# Designing a minibinder for Sama_1929

A binder at this site must cover a hydrophobic stretch of β-strands while accommodating their polar backbone and the charged loops around them. Burying nonpolar surface is generally favorable, but burying a polar group without a partner is costly.

The target is the YcgL domain-containing protein Sama_1929 from Shewanella amazonensis: MICAVYKSSRKQETYLFVPKRDDFSQVPEPLLQMFGTPLLVMLLPLDRKEKLGIADIDKVRSELAQKGYYLQLPPPKDNLLTQHRRDLGIED

The starting design is a helical minibinder of 66 residues: NHSSAAEDLRELMMVMESLVFISEMIRELEENGDSEEDRAELEYLRDDYRYFFKRRIELIRRLAAQ

Co-folded model of the target and the binder:
Amino acid sequence: MICAVYKSSRKQETYLFVPKRDDFSQVPEPLLQMFGTPLLVMLLPLDRKEKLGIADIDKVRSELAQKGYYLQLPPPKDNLLTQHRRDLGIED
Amino acid sequence: NHSSAAEDLRELMMVMESLVFISEMIRELEENGDSEEDRAELEYLRDDYRYFFKRRIELIRRLAAQ
Repeated sequence: MICAVYKSSRKQETYLFVPKRDDFSQVPEPLLQMFGTPLLVMLLPLDRKEKLGIADIDKVRSELAQKGYYLQLPPPKDNLLTQHRRDLGIED
Repeated sequence: NHSSAAEDLRELMMVMESLVFISEMIRELEENGDSEEDRAELEYLRDDYRYFFKRRIELIRRLAAQ
């Protein structure tokens, strides 16, 4: 099983995974508008380990099976309070 | 395209990994494929290879210009 990985033209470090190249039919329209023009950047085999640390393969497989797409956002680097609370073990 | 150098390097690694994967699939079909479906799949893979090959060239040019 392979999937197609697209980079967002509007959001840095934001990727959209779909099970078939050029098929965005399962992706909500508001998400596509936010995402902008998708740029194909990878064909990713889902039945192999992934060496580059690009994605959690188990998460990708489960999301594609449930929703038909997976949106990967960058880590929340602009939320220092949330990171600080997590470091101290004080979760919401 | 307002990608940083770090983003371009990450994409280049993704593209290179995809080229390796596509090459493996092409080799397998060339050695073992003999149906009409196999020939159609091989042509799709060759198109994919050409796309990622061009993408690799563009990313290298962008990195060299920085």

All structures and binding effects here are model predictions, and experiments might show something different. Each mutant is made from the best design so far, the incumbent, and compared with it. Substitutions are always in the binder.

## 1. Val15Thr and Tyr49Phe

Problem: What follows from Val15Thr in helix 1 with Tyr49Phe in helix 2?

Solution: Predicted affinity rises, and this mutant becomes the incumbent. Binder position 15 only grazes target Val41 with either side chain, and position 49 has no lasting target contact before or after. The contacts do not explain the gain.

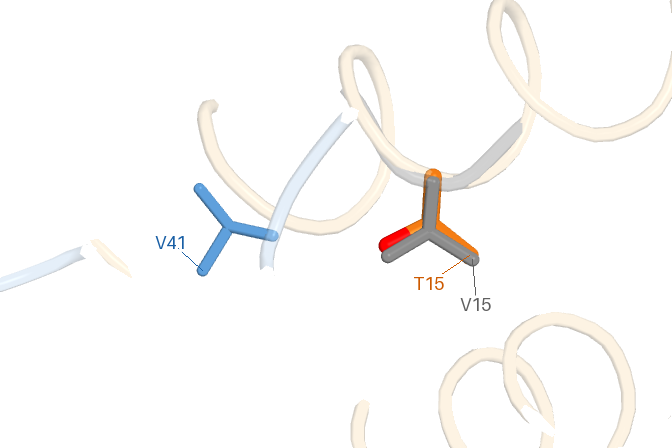
Val15Thr beside target Val41, with the old side chain gray, the new one orange and the target blue. These views use one predicted model apiece and draw its polar contacts as dashes; the text goes by what most predictions agree on, which may be fewer bonds.

## 2. Phe21Asp

Problem: What does Phe21Asp, exchanging a ring for an acid in helix 1, do?

Solution: Predicted affinity is about the same, so the incumbent stays. The ring lies against target Ile2, Pro45 and Arg48; aspartate keeps Pro45 and forms a salt bridge with target Lys49. Binder Met13 loses target Leu52, and binder Glu24 loses its bridge to target Arg48. The new charge pair may offset these losses.

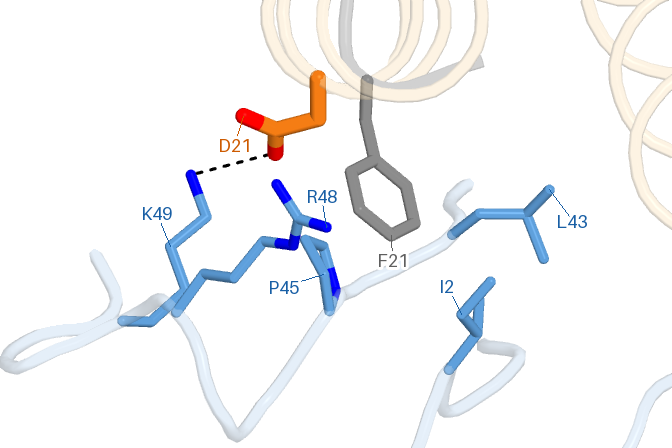
Phe21Asp with target Ile2, Leu43, Pro45, Arg48 and Lys49.

## 3. Arg10Met and Met14Trp

Problem: How do Arg10Met and Met14Trp, both in helix 1, affect binding?

Solution: The modelled interaction hardly changes, and neither is kept. Binder Met10 rests on target Gly53, which arginine only brushed. Binder Trp14 retains target Val41 and Met42, trades Ile54 for Tyr15 and Gly53, and hydrogen-bonds to the Leu52 backbone. Binder Glu17 and Phe21 lose some packing, so the bulky ring may gain contacts at its neighbors' expense.

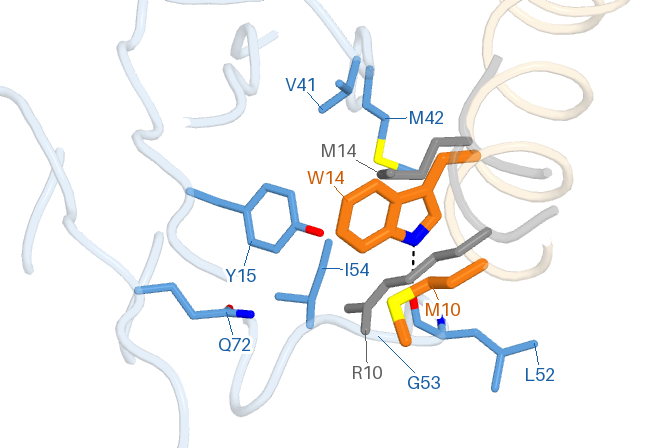
Met14Trp and Arg10Met with target residues including Tyr15, Val41, Met42, Leu52 and Gly53.

## 4. Arg10Met and Tyr51Val

Problem: What happens when Arg10Met accompanies Tyr51Val in helix 2?

Solution: Predicted affinity falls sharply, and the incumbent stands. Binder Tyr51 packs against target Leu40 and hydrogen-bonds to its backbone; the short, nonpolar valine does neither. Binder Met10 meets target Ile54, while contacts with target Leu52 and Arg48 disappear. Since Arg10Met is tolerated in mutant 3, Tyr51Val is the likelier cause, though it is not tested alone.

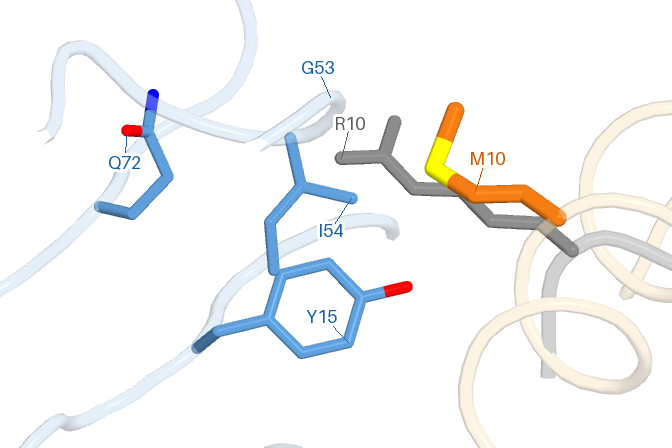
Arg10Met with target Tyr15, Gly53, Ile54 and Gln72.

## 5. His2Asn and Met14Trp

Problem: How does Met14Trp fare with His2Asn, at the start of helix 1?

Solution: The modelled interaction gets weaker, and the mutant is dropped. Asparagine loses histidine's faint contact with target Gln12. Tryptophan again bonds to the target Leu52 backbone, while binder Met13, Glu17 and Phe21 lose packing on target Leu52, Met42 and Arg48, respectively. Either substitution could be responsible.

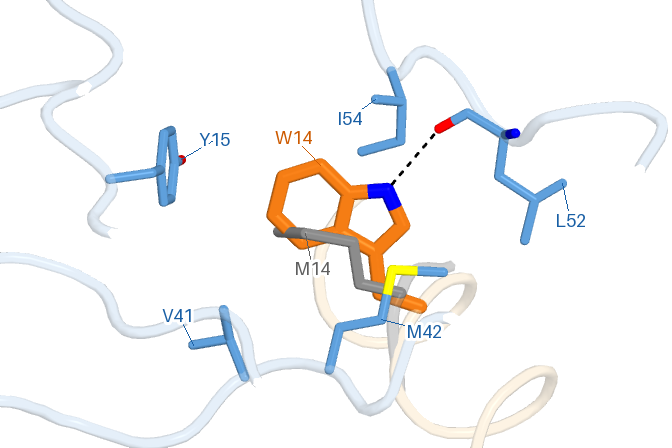
Met14Trp with target Tyr15, Val41, Met42, Leu52 and Ile54.

## 6. Glu7Asp and Glu24Tyr

Problem: What comes of changing two helix 1 acids with Glu7Asp and Glu24Tyr?

Solution: Predicted affinity is far lower, so both are discarded. In the incumbent, binder Glu7 and Glu24 form salt bridges with target Lys7 and Arg48, respectively. The mutant shortens one acid and removes the other, but it cannot be placed reliably on the target, leaving the cause unresolved.

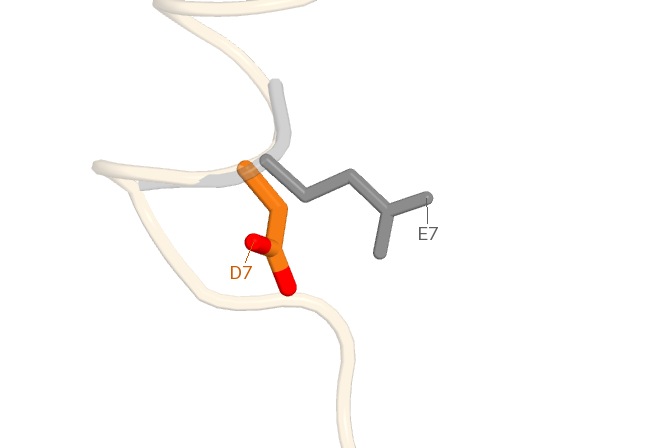
Glu7Asp, with the old binder laid onto the new pose and no target residue near enough to draw.

## 7. Asp48Ser and Ala65Gln

Problem: What is the effect of Asp48Ser with Ala65Gln in helix 2?

Solution: The modelled interaction gets stronger, giving a new incumbent. Binder Asp48 packs against target Arg21 and Leu43 and forms a salt bridge with that arginine; serine simply hydrogen-bonds to it. Binder Asp47 now supplies the bridge, and binder Tyr44 bonds to the arginine's backbone. Position 65 makes no steady contact either way. The smaller serine plausibly lets its neighbors engage, although the pair does not isolate it.

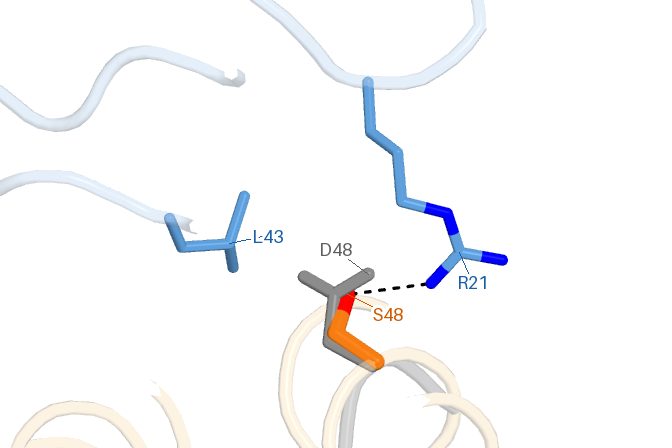
Asp48Ser with target Arg21 and Leu43, the old binder laid onto the new pose.

## 8. Thr15Val

Problem: What does Thr15Val, restoring the original helix 1 residue, do?

Solution: Predicted affinity stays about level, and the binder keeps Thr15. Both side chains merely skim target Val41. Elsewhere, binder Glu17 gains a bridge to target Lys51, while binder Glu7 and Glu11 lose theirs to target Lys7. The result hints that Tyr49Phe mattered more in mutant 1.

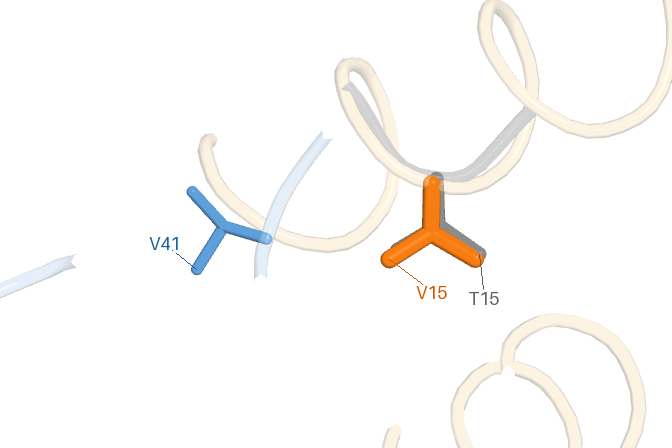
Thr15Val beside target Val41.

## 9. Glu7Asp

Problem: How does Glu7Asp behave alone?

Solution: The modelled interaction is essentially unchanged, and the incumbent remains. The shorter acid still pairs with target Lys7, though binder Asp47 loses its bridge to target Arg21. This points toward Glu24Tyr, or the combination, as the trouble in mutant 6, with the caveat that the incumbent has since changed.

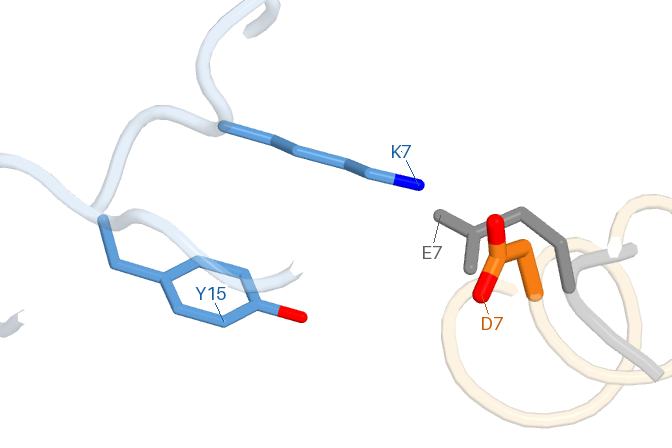
Glu7Asp with target Lys7 and Tyr15.

## 10. Arg10Asp and Asp47Trp

Problem: What results from Arg10Asp in helix 1 with Asp47Trp in helix 2?

Solution: Predicted affinity drops steeply, and neither is carried forward. Beforehand, binder Arg10 lightly touches target Tyr15 and binder Asp47 pairs with target Arg21. Afterward there is no trustworthy binding arrangement. The charge reversal, the replacement of an acid by a large ring, or both may be responsible.

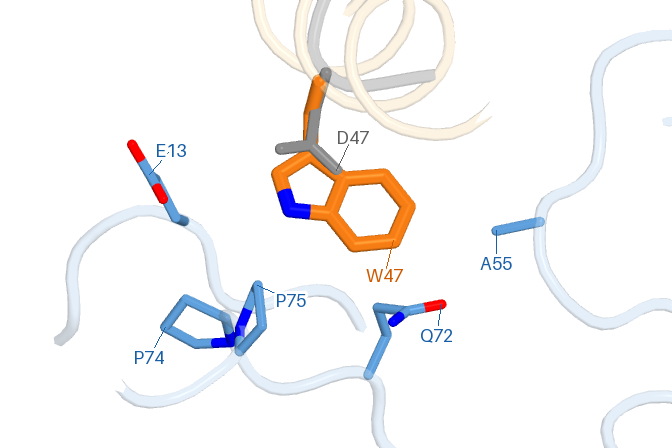
Asp47Trp, the old binder laid onto the new pose, with target Glu13, Ala55, Gln72, Pro74 and Pro75.

## 11. Phe52Met

Problem: How does Phe52Met, exchanging hydrophobic residues in helix 2, affect binding?

Solution: The modelled interaction gets much weaker, so phenylalanine stays. Its ring spans target Leu40, Val41, Met42 and Leu43, whereas methionine reaches only the first two. Contacts with target Lys7, Ile2 and Arg21 also go, despite new ones from binder Arg10. A broad, rigid ring seems to cover this strand better than a flexible chain.

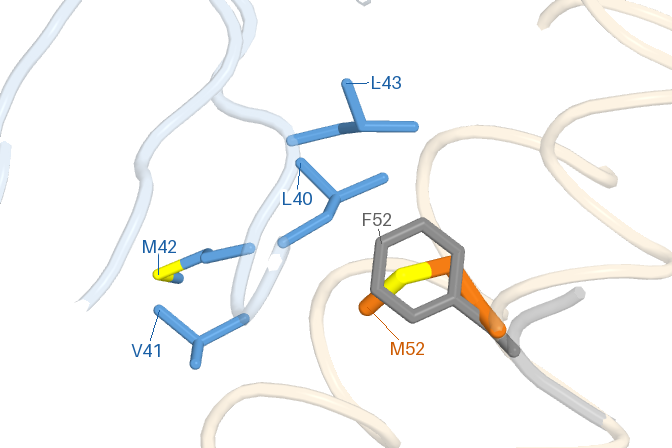
Phe52Met with target Leu40, Val41, Met42 and Leu43.

## 12. Phe21Asp

Problem: What does Phe21Asp do in the present incumbent?

Solution: Predicted affinity is higher, and this mutant takes over. As before, aspartate gives up target Ile2 and Arg48, keeps Pro45 and pairs with Lys49. This time binder Glu17 also bridges to that lysine, while binder Met25 packs against target Arg48 and binder Glu28 pairs with it. This wider network may explain the gain. Only Asp48Ser and Ala65Gln distinguish this design from mutant 2, suggesting that a substitution's value can depend on the other helix.

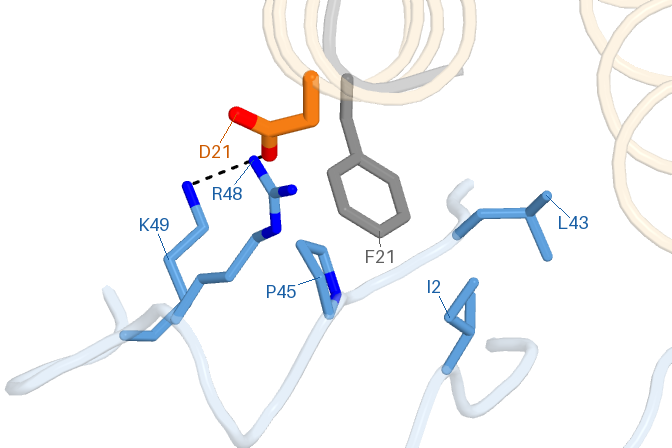
Phe21Asp with target Ile2, Leu43, Pro45, Arg48 and Lys49.

## 13. Glu7Ser

Problem: What happens when Glu7Ser puts a neutral side chain in helix 1?

Solution: Predicted affinity barely moves, and the incumbent is retained. A hydrogen bond replaces the salt bridge to target Lys7, and binder Arg55 loses its packing against target Leu39. A polar partner for this lysine appears sufficient.

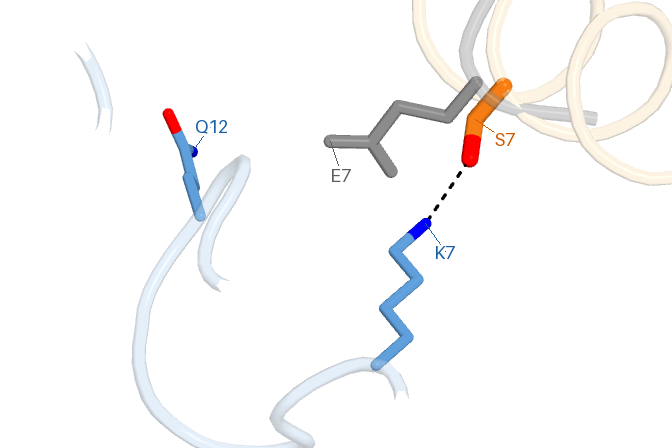
Glu7Ser with target Lys7 and Gln12.

## 14. Ser18Thr and Asp21Asn

Problem: How do Ser18Thr and Asp21Asn, a turn apart in helix 1, fare together?

Solution: The modelled interaction becomes far weaker, and both are rejected. In the incumbent, binder Ser18 hydrogen-bonds to the target Leu43 backbone, and binder Asp21 meets target Pro45 and Lys49. The mutant's placement is uncertain. Threonine's extra methyl might crowd the strand, and asparagine cannot form a salt bridge, but these effects cannot be separated.

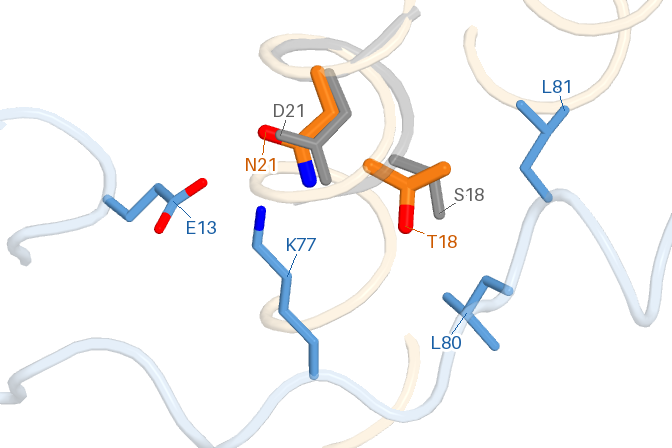
Ser18Thr and Asp21Asn, the old binder laid onto the new pose, with target Glu13, Lys77, Leu80 and Leu81.

## 15. Ser18Trp

Problem: What is the effect of Ser18Trp alone?

Solution: Predicted affinity falls a long way, and serine is kept. The model finds no dependable position for this mutant. Tryptophan removes the hydroxyl that bonds to the target Leu43 backbone and adds considerable bulk, probably more than this close approach allows.

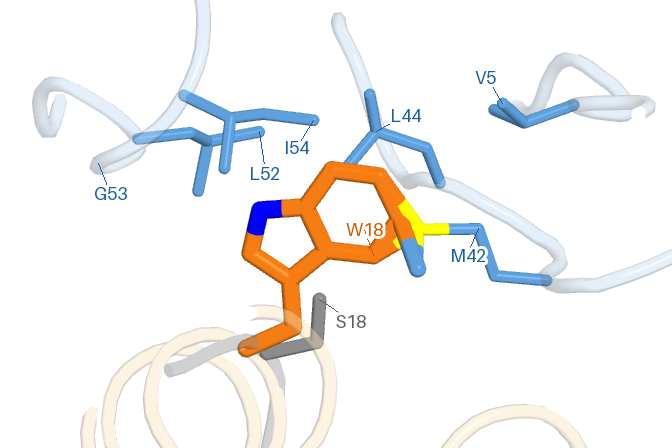
Ser18Trp, the old binder laid onto the new pose, with target residues including Val5, Met42, Leu44 and Leu52.

## 16. Ser48Glu

Problem: What does Ser48Glu in helix 2 do?

Solution: Predicted affinity is lower, leaving the incumbent in place. Glutamate replaces serine's hydrogen bond to target Arg21 with a salt bridge and packs against target Arg21 and Leu43, as aspartate did. However, binder Ile22 loses target Leu43, binder Tyr44 loses target Lys20, and binder Glu7 loses its bridge. Together with mutant 7, this suggests that a larger, acidic residue here hinders its neighbors.

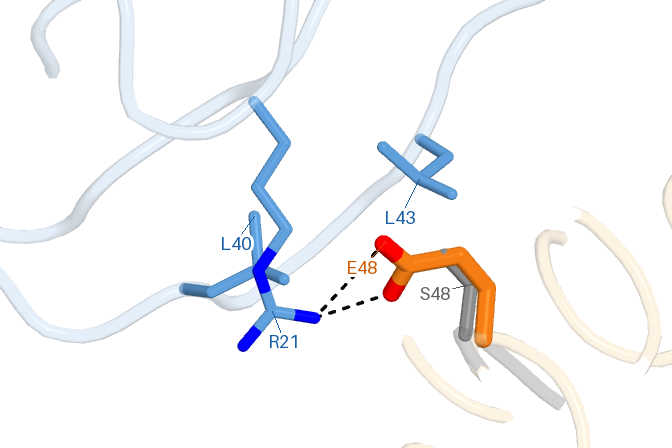
Ser48Glu with target Arg21, Leu40 and Leu43.

## 17. Glu41Arg

Problem: How does Glu41Arg, a charge reversal in helix 2, affect binding?

Solution: The modelled interaction is about as strong as before, and the substitution is not adopted. Arginine settles against target Ile2, which glutamate scarcely reaches. Contacts gained with target Tyr15 and Met42 may balance those lost with target Val41, Arg48 and Lys20.

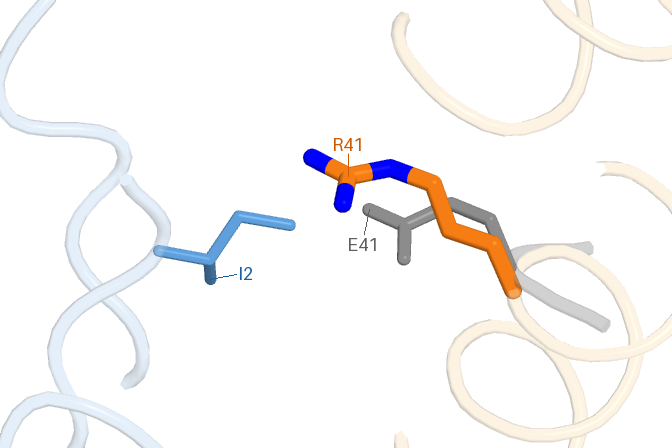
Glu41Arg beside target Ile2.

## The resulting design

The best design is mutant 12, carrying Val15Thr, Phe21Asp, Asp48Ser, Tyr49Phe and Ala65Gln. Its predicted affinity is far higher than the starting design's, and its interface is modelled with confidence.

Final sequence: NHSSAAEDLRELMMTMESLVDISEMIRELEENGDSEEDRAELEYLRDSFRYFFKRRIELIRRLAQQ

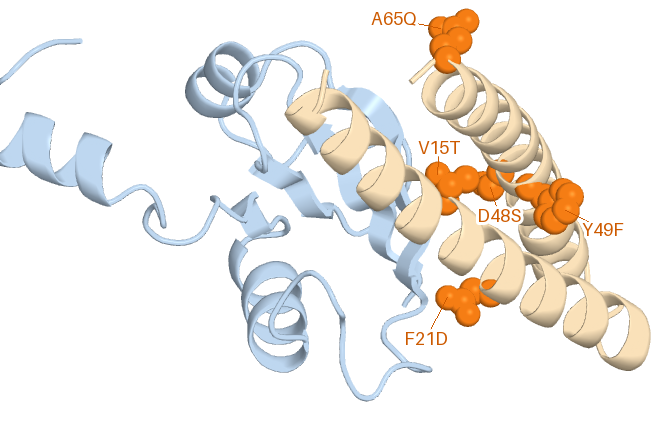
The final complex, with the target pale blue, the binder pale orange and side chains that differ from the start as orange spheres.

## What this target wants

The predictions favor hydrophobic cover over the target strand from Leu40 to Leu43. The binder's aromatic Phe52 has the clearest support, with binder Met14 and Ile22 packing alongside. Binder Ser18 and Tyr51 add hydrogen bonds to the strand's backbone, suggesting a small hydroxyl side chain at 18 and a hydroxyl-bearing ring at 51.

Around this center, the predictions favor polar networks. Binder Glu17 and Asp21 share target Lys49, while binder Met25 and Glu28 meet target Arg48, although aspartate at 21 helps only in the later background. A small, neutral residue at binder position 48 appears to let binder Tyr44 and Asp47 engage target Arg21. Binder positions 7, 15 and 41 tolerate the single substitutions tried.

The predictions argue against bulk at binder position 18, methionine at 52 and glutamate at 48. Tyr51Val, Glu24Tyr, Arg10Asp with Asp47Trp, and Ser18Thr with Asp21Asn also warrant caution, though their large predicted losses come only from double mutants.